Target, 8-oxo-dGTP diphosphatase from Bacillales: MFKRVDVAIALIRDDTGEQVVMVKNKHNSEAYWSLPGGAVEPEETLEQAVKRETKEESGLDIQIEGLYSVREVFFKEAGDHALLFTFEASIVGGELQSSDPDEEIMEVRWVPVETANEWFAKLPVRMTISREHEMPRYSFHGTV

Starting minibinder, 69 residues: SFAEEREELRELIREFLSALEKTPGITEKEYSKKTTEASKILYRFQKGESLEAAKDKVLALFDEIEAAR

The target site combines a loop bearing Asp14 and Asp15 with strand residues including Gln19, Ser90, Ile91, Val92, Arg109 and Trp110, and nearby loop residues Gly94 and Leu96. The starting binder has no reliable pose on it. Every structure and binding effect here is computed, and nothing has been measured.

## Design 1: positions 10 and 28

Binder arginine 10 (helix 1) and glutamate 28 (helix 2) both change to serine, with no dependable starting contacts to consult. Predicted affinity falls. The pose stays uncertain, leaving the cause unclear, and the starting sequence remains the working design.

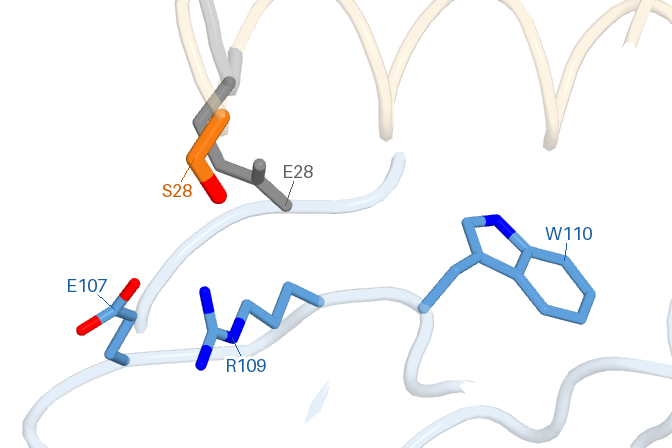
Glutamate 28 to serine near target Glu107, Arg109 and Trp110, with the old side chain gray, the new one orange and target residues blue. Only one of the repeated predictions is pictured each time, with dashes for its possible hydrogen bonds; some don't hold up in repeat predictions, and the text doesn't count them.

## Design 2: position 42

Leucine 42 in helix 2, whose contacts are likewise unknown, changes to phenylalanine. This is predicted to improve binding. A credible pose appears, with Phe42 against target Asp15, perhaps because the broad ring covers that loop well. Phe42 joins the working design.

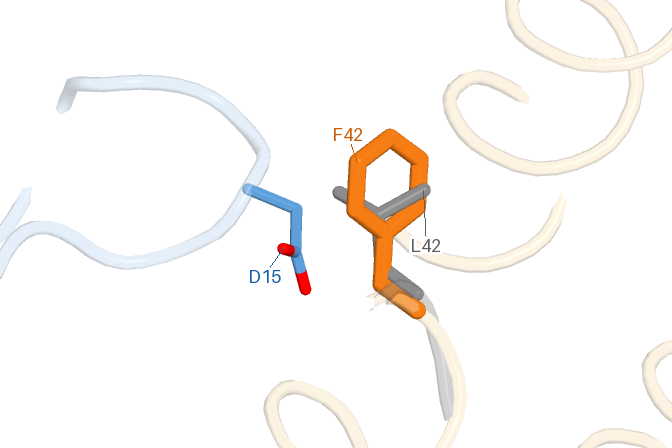
Leucine 42 to phenylalanine beside target Asp15.

## Design 3: positions 17, 22 and 28

The changes are leucine 17 to phenylalanine and lysine 22 to glutamate in helix 1, plus glutamate 28 to serine. Leu17 grazes target Asp14, Thr16 and Gln19, Lys22 has no lasting contact, and Glu28 rests against target Arg109. Predicted affinity falls sharply, and the pose becomes unreliable. Losing an acid beside Arg109 could contribute, but the effects cannot be separated. None is kept.

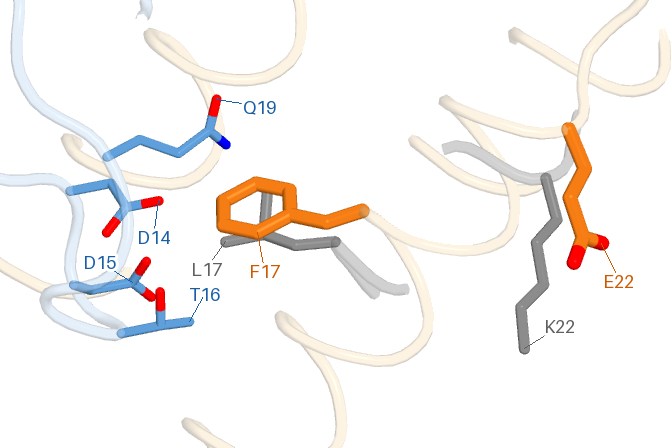
Leucine 17 to phenylalanine and lysine 22 to glutamate, with target Asp14, Asp15, Thr16 and Gln19.

## Design 4: position 42

Phenylalanine 42, lying against target Asp15, changes to isoleucine. Predicted affinity is lower, so Phe42 stays. Ile42 still reaches Asp15, but binder Arg10 loses its packing there and binder Tyr43 leaves target Ser90. The ring may help seat its neighbours in a way the smaller, branched side chain cannot.

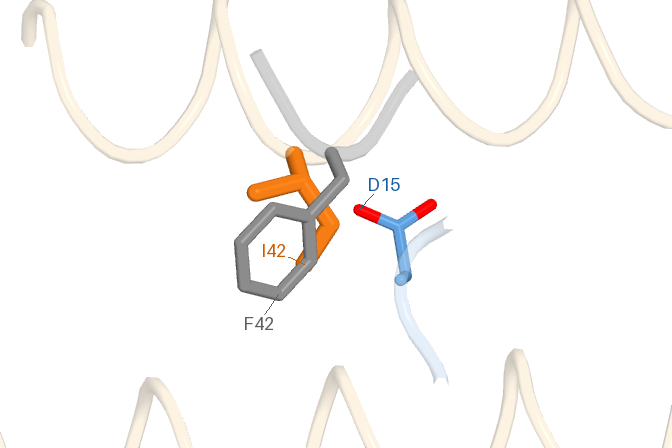
Phenylalanine 42 to isoleucine beside target Asp15.

## Design 5: positions 32, 39 and 59

This design changes serine 32 to asparagine and serine 39 to glutamine in helix 2, and leucine 59 to arginine in helix 3. Ser32 brushes target Leu96, Arg109 and Trp110, Ser39 sits against target Ile91, and Leu59 has no regular partner.

The set is predicted to be tolerated, with no clear gain, and is not adopted. Asn32 hydrogen-bonds to the target's Trp110 backbone and Gln39 to its Asp15, while Arg59 stays unengaged. Binder Glu28 gains a salt bridge to target Arg109 but nears the like-charged Glu107, and binder Arg14 leaves target Thr16. Gains and costs may cancel.

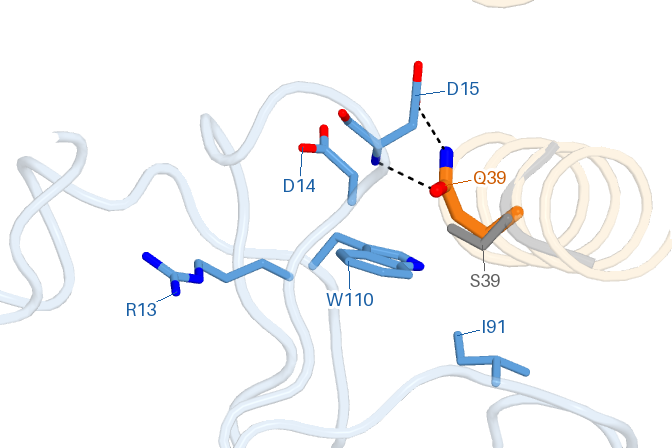
Serine 39 to glutamine among target Asp14, Asp15, Ile91 and Trp110.

## Design 6: positions 34 and 35

In helix 2, lysine 34 changes to alanine and threonine 35 to arginine. Lys34 has no steady partner, while Thr35 leans on target Trp110. Predicted affinity rises, and both are carried forward.

Arg35 keeps the Trp110 contact, adds target Gln19 and forms a salt bridge with target Asp14. A long, positive side chain plausibly suits an aromatic ring with an acid beyond it, though Ala34 may contribute without touching the target. The gain comes despite binder Arg14, Glu28 and Tyr31 each losing a contact.

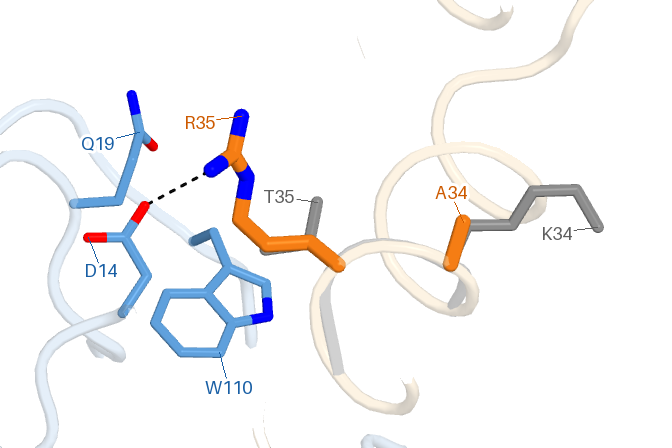
Threonine 35 to arginine and lysine 34 to alanine, with target Asp14, Gln19 and Trp110.

## Design 7: positions 32 and 40

Serine 32 changes to arginine and lysine 40 to tyrosine, both in helix 2. Ser32 skims target Leu96 and Trp110; Lys40 lies along target Ile91 and Gly93 and hydrogen-bonds to the Gly94 backbone. The pair is predicted to be severely damaging and is dropped. No trustworthy pose remains. Tyrosine may fit poorly where flexible lysine reaches the backbone, and Arg32 could repel target Arg109.

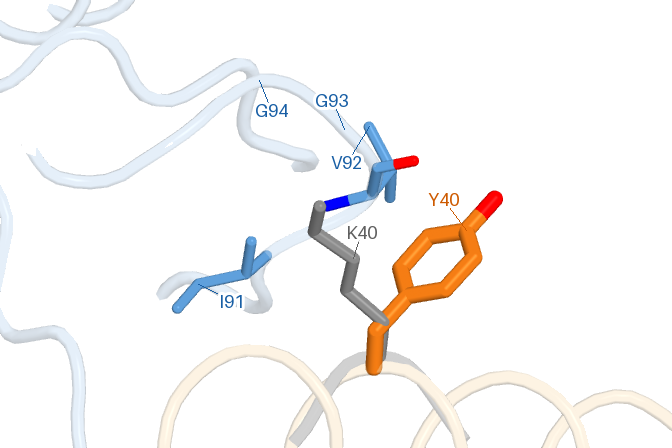
Lysine 40 to tyrosine, overlaid on the earlier pose beside target Ile91, Val92, Gly93 and Gly94.

## Design 8: positions 10 and 47

Arginine 10 changes to glutamate and lysine 47, in helix 2, to asparagine. Arg10 packs against target Asp15 and hydrogen-bonds to its backbone, whereas Lys47 only grazes target Glu65. Predicted affinity is far lower, and neither is kept. Glu10 puts a negative charge beside Asp15, making repulsion a likely cause, although Asn47 also loses its slight contact.

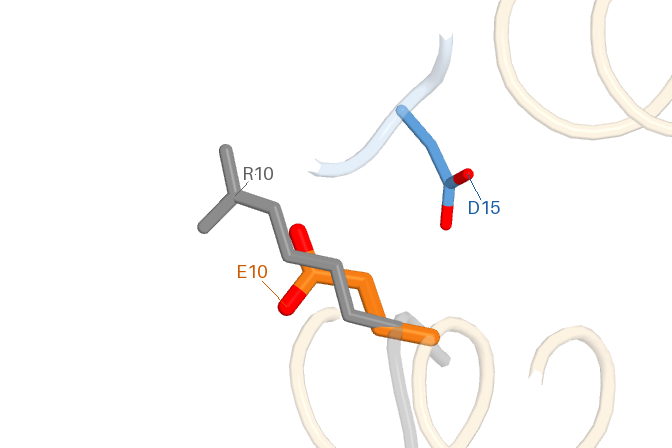
Arginine 10 to glutamate beside target Asp15.

## Design 9: positions 44 and 47

The changes are arginine 44 to alanine and lysine 47 to proline. These helix 2 residues lightly touch target Val92 and Glu65, respectively. The pair is expected to reduce affinity greatly and is discarded. The pose is no longer dependable. Such faint contacts hardly explain this, but proline lacks a backbone NH and may distort the helix.

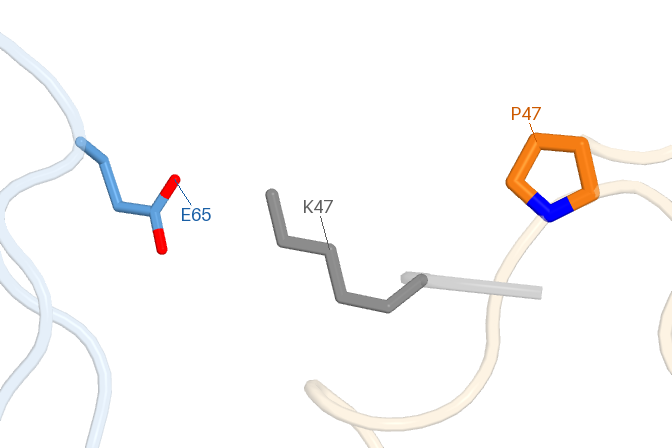
Lysine 47 to proline, superimposed on the earlier pose near target Glu65.

## Design 10: positions 35 and 42

Arginine 35 returns to threonine and phenylalanine 42 to leucine. Arg35 contacts target Asp14, Gln19 and Trp110, and Phe42 covers Asp15. This is predicted to impair binding, so the working design stands. Thr35 retains only Trp110, giving up the salt bridge. Leu42 still meets Asp15, but binder Arg10 loses its packing there, as with Ile42. Both reversions probably cost something.

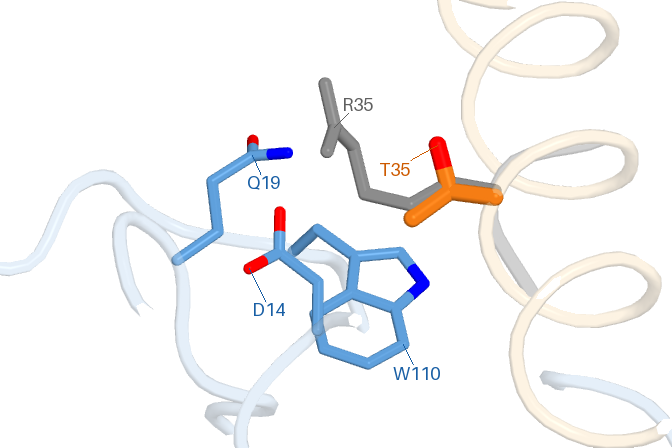
Arginine 35 to threonine, with target Asp14, Gln19 and Trp110.

## Design 11: positions 32 and 39

Serine 32 changes to asparagine and serine 39 to glutamine, now with Leu59 untouched. Ser32 brushes target Leu96 and Trp110, and Ser39 rests on Trp110. The pair is expected to enhance affinity and enters the working design.

Asn32 packs against target Arg109 and Trp110, hydrogen-bonding to the latter's backbone. Gln39 spans target Asp14, Asp15 and Trp110, hydrogen-bonding to both the backbone and side chain of Asp15. These amides apparently reach polar partners that serine cannot. The contrast with design 5 could reflect the absence of Arg59 or the presence of Ala34 and Arg35.

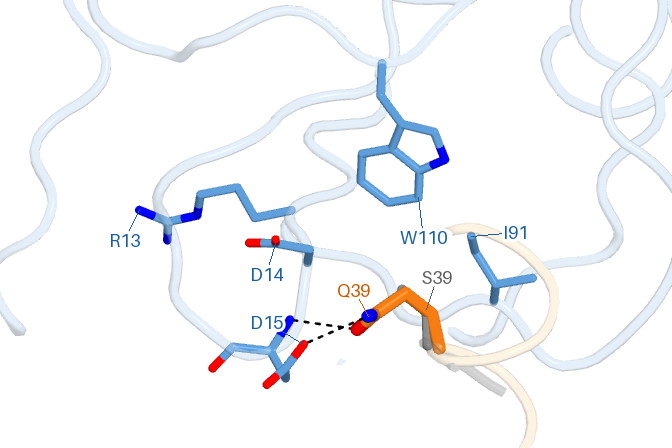
Serine 39 to glutamine, with target Asp14, Asp15, Ile91 and Trp110.

## Design 12: positions 40 and 43

In helix 2, lysine 40 changes to threonine and tyrosine 43 to aspartate. Lys40 runs along target residues 91 to 93 and bonds to the Gly94 backbone; Tyr43 covers target Ser90 and Val92. Predicted affinity falls steeply, and both are rejected. With no reliable pose, a reasonable guess is that short side chains leave this strand uncovered and that aspartate suits Val92 poorly.

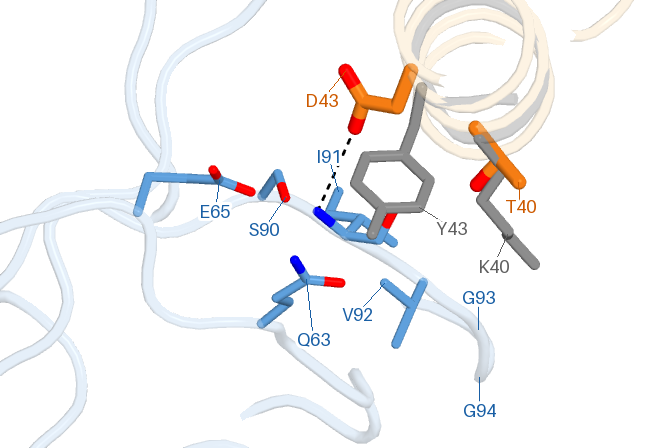
Tyrosine 43 to aspartate and lysine 40 to threonine, with target Glu65, Ser90, Ile91, Val92 and Gly94.

## Design 13: positions 39, 40 and 42

This design changes glutamine 39 to asparagine, lysine 40 to glutamate and phenylalanine 42 to methionine. Gln39 and Phe42 engage target Asp15, while Lys40 holds the stretch from Ile91 to Gly94. The set is predicted to impair binding severely and is not kept. The pose becomes uncertain. Asparagine may be too short, glutamate's side chain cannot donate lysine's hydrogen bond, and methionine lacks the ring, but no single culprit is established.

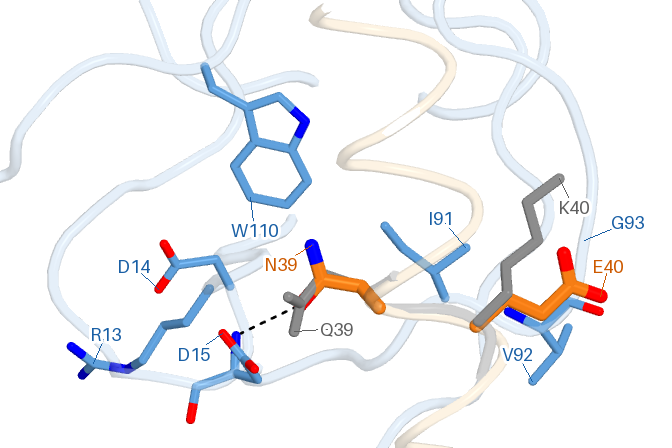
Glutamine 39 to asparagine and lysine 40 to glutamate, with target Asp14, Asp15, Ile91, Val92 and Trp110.

## Design 14: positions 10 and 42

Arginine 10 changes to lysine and phenylalanine 42 to valine. Both originals contact target Asp15, with Arg10 bonding to its backbone. Predicted affinity is lower, so both originals stay. Lys10 keeps the charge and packing but loses the hydrogen bond, and Val42 hardly reaches Asp15. Shape probably matters here as well as charge.

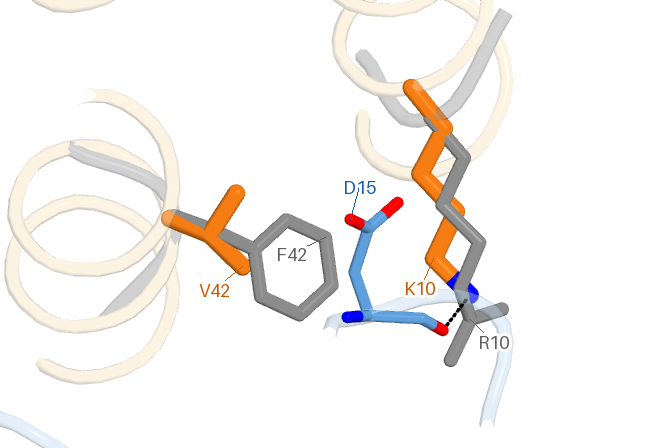
Arginine 10 to lysine and phenylalanine 42 to valine around target Asp15.

## Design 15: positions 38, 50 and 69

The changes are alanine 38 to threonine in helix 2, serine 50 to proline in a loop, and arginine 69 to glutamine at the C-terminus. None of the originals steadily touches the target. The set is predicted to be advantageous and is carried forward. The replacements make no lasting contacts either, so the interface offers no explanation; proline might stiffen the loop.

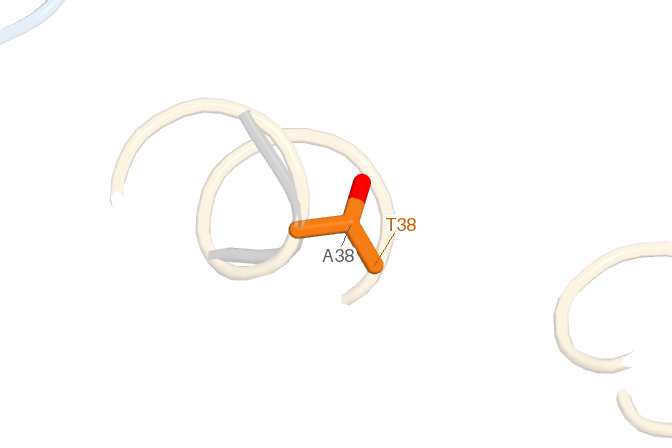
Alanine 38 to threonine, with no target residue close enough to draw.

## Design 16: positions 10 and 13

In helix 1, arginine 10 changes to glutamate and isoleucine 13 to arginine. Arg10 bonds to the backbone of target Asp15, which Ile13 just brushes. Predicted affinity falls a long way, and the pair is dropped. No credible pose survives. As in design 8, Glu10 probably repels Asp15, and a nearby arginine brings no evident rescue.

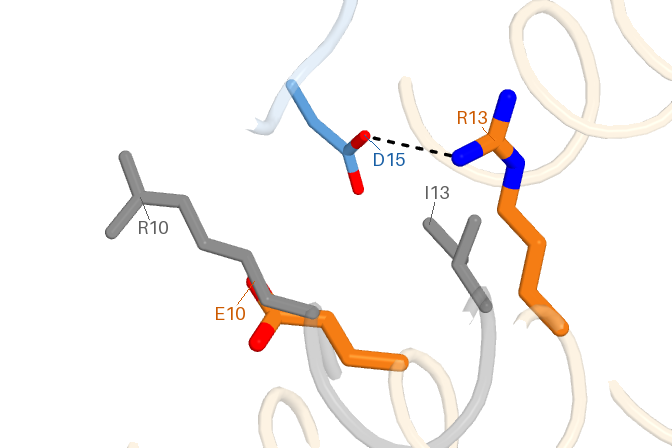
Arginine 10 to glutamate and isoleucine 13 to arginine near target Asp15.

## Design 17: positions 33 and 39

Lysine 33, in helix 2, changes to arginine and glutamine 39 to valine. Lys33 skims target Leu96, while Gln39 touches target Asp14 and Trp110 and hydrogen-bonds to Asp15. The pair is expected to reduce affinity and is not adopted. Arg33 finds no steady partner. Val39 packs against target Asp14, Ile91 and Trp110, but its side chain cannot hydrogen-bond, which likely accounts for much of the loss.

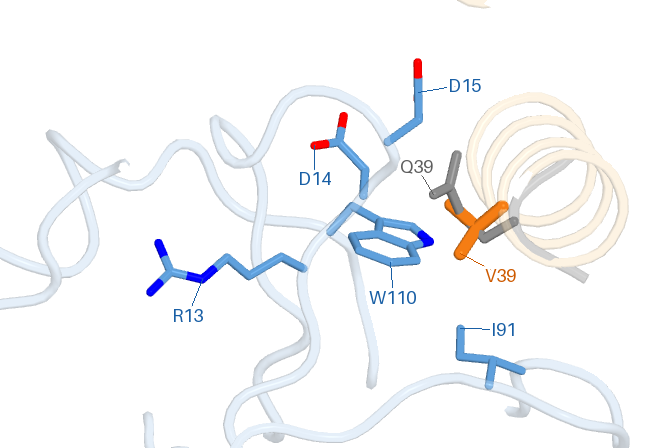
Glutamine 39 to valine among target Asp14, Asp15, Ile91 and Trp110.

## What this target wants

The best overall is design 15: SFAEEREELRELIREFLSALEKTPGITEKEYNKARTETQKIFYRFQKGEPLEAAKDKVLALFDEIEAAQ

Its modelled interface is confident, and its predicted affinity is far higher than at the start.

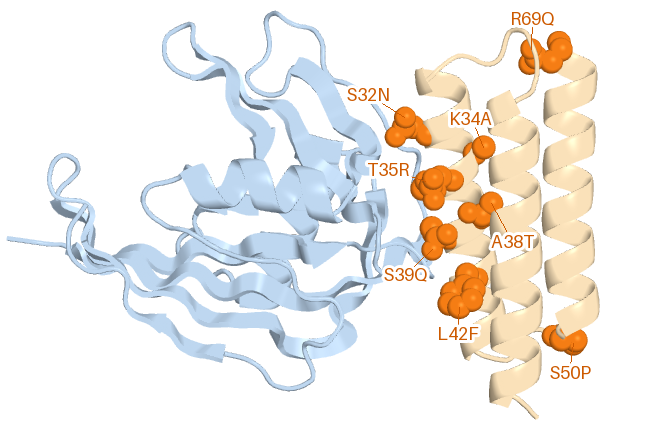
The final complex, with the target pale blue, the binder pale orange and side chains that differ from the start as orange spheres.

The predictions favor an interface carried by helix 2, supported by Arg10 from helix 1. The target's acidic loop suits an arginine at binder position 35 for Asp14, and hydrogen-bond donors Arg10 and Gln39 plus the Phe42 ring around Asp15. Around target Trp110, binder Asn32 and Thr36 supply hydrogen bonds, while Glu28 pairs with target Arg109. The target stretch from Ser90 to Gly94 suits the long binder Lys40 and aromatic Tyr43.

The predictions argue against an acid at binder position 10, non-aromatic replacements at 42, shorter side chains at 35 and 39, replacing Lys40 or Tyr43, and proline at 47. Only the preference at 42 rests on single changes; the others are inferred from combinations.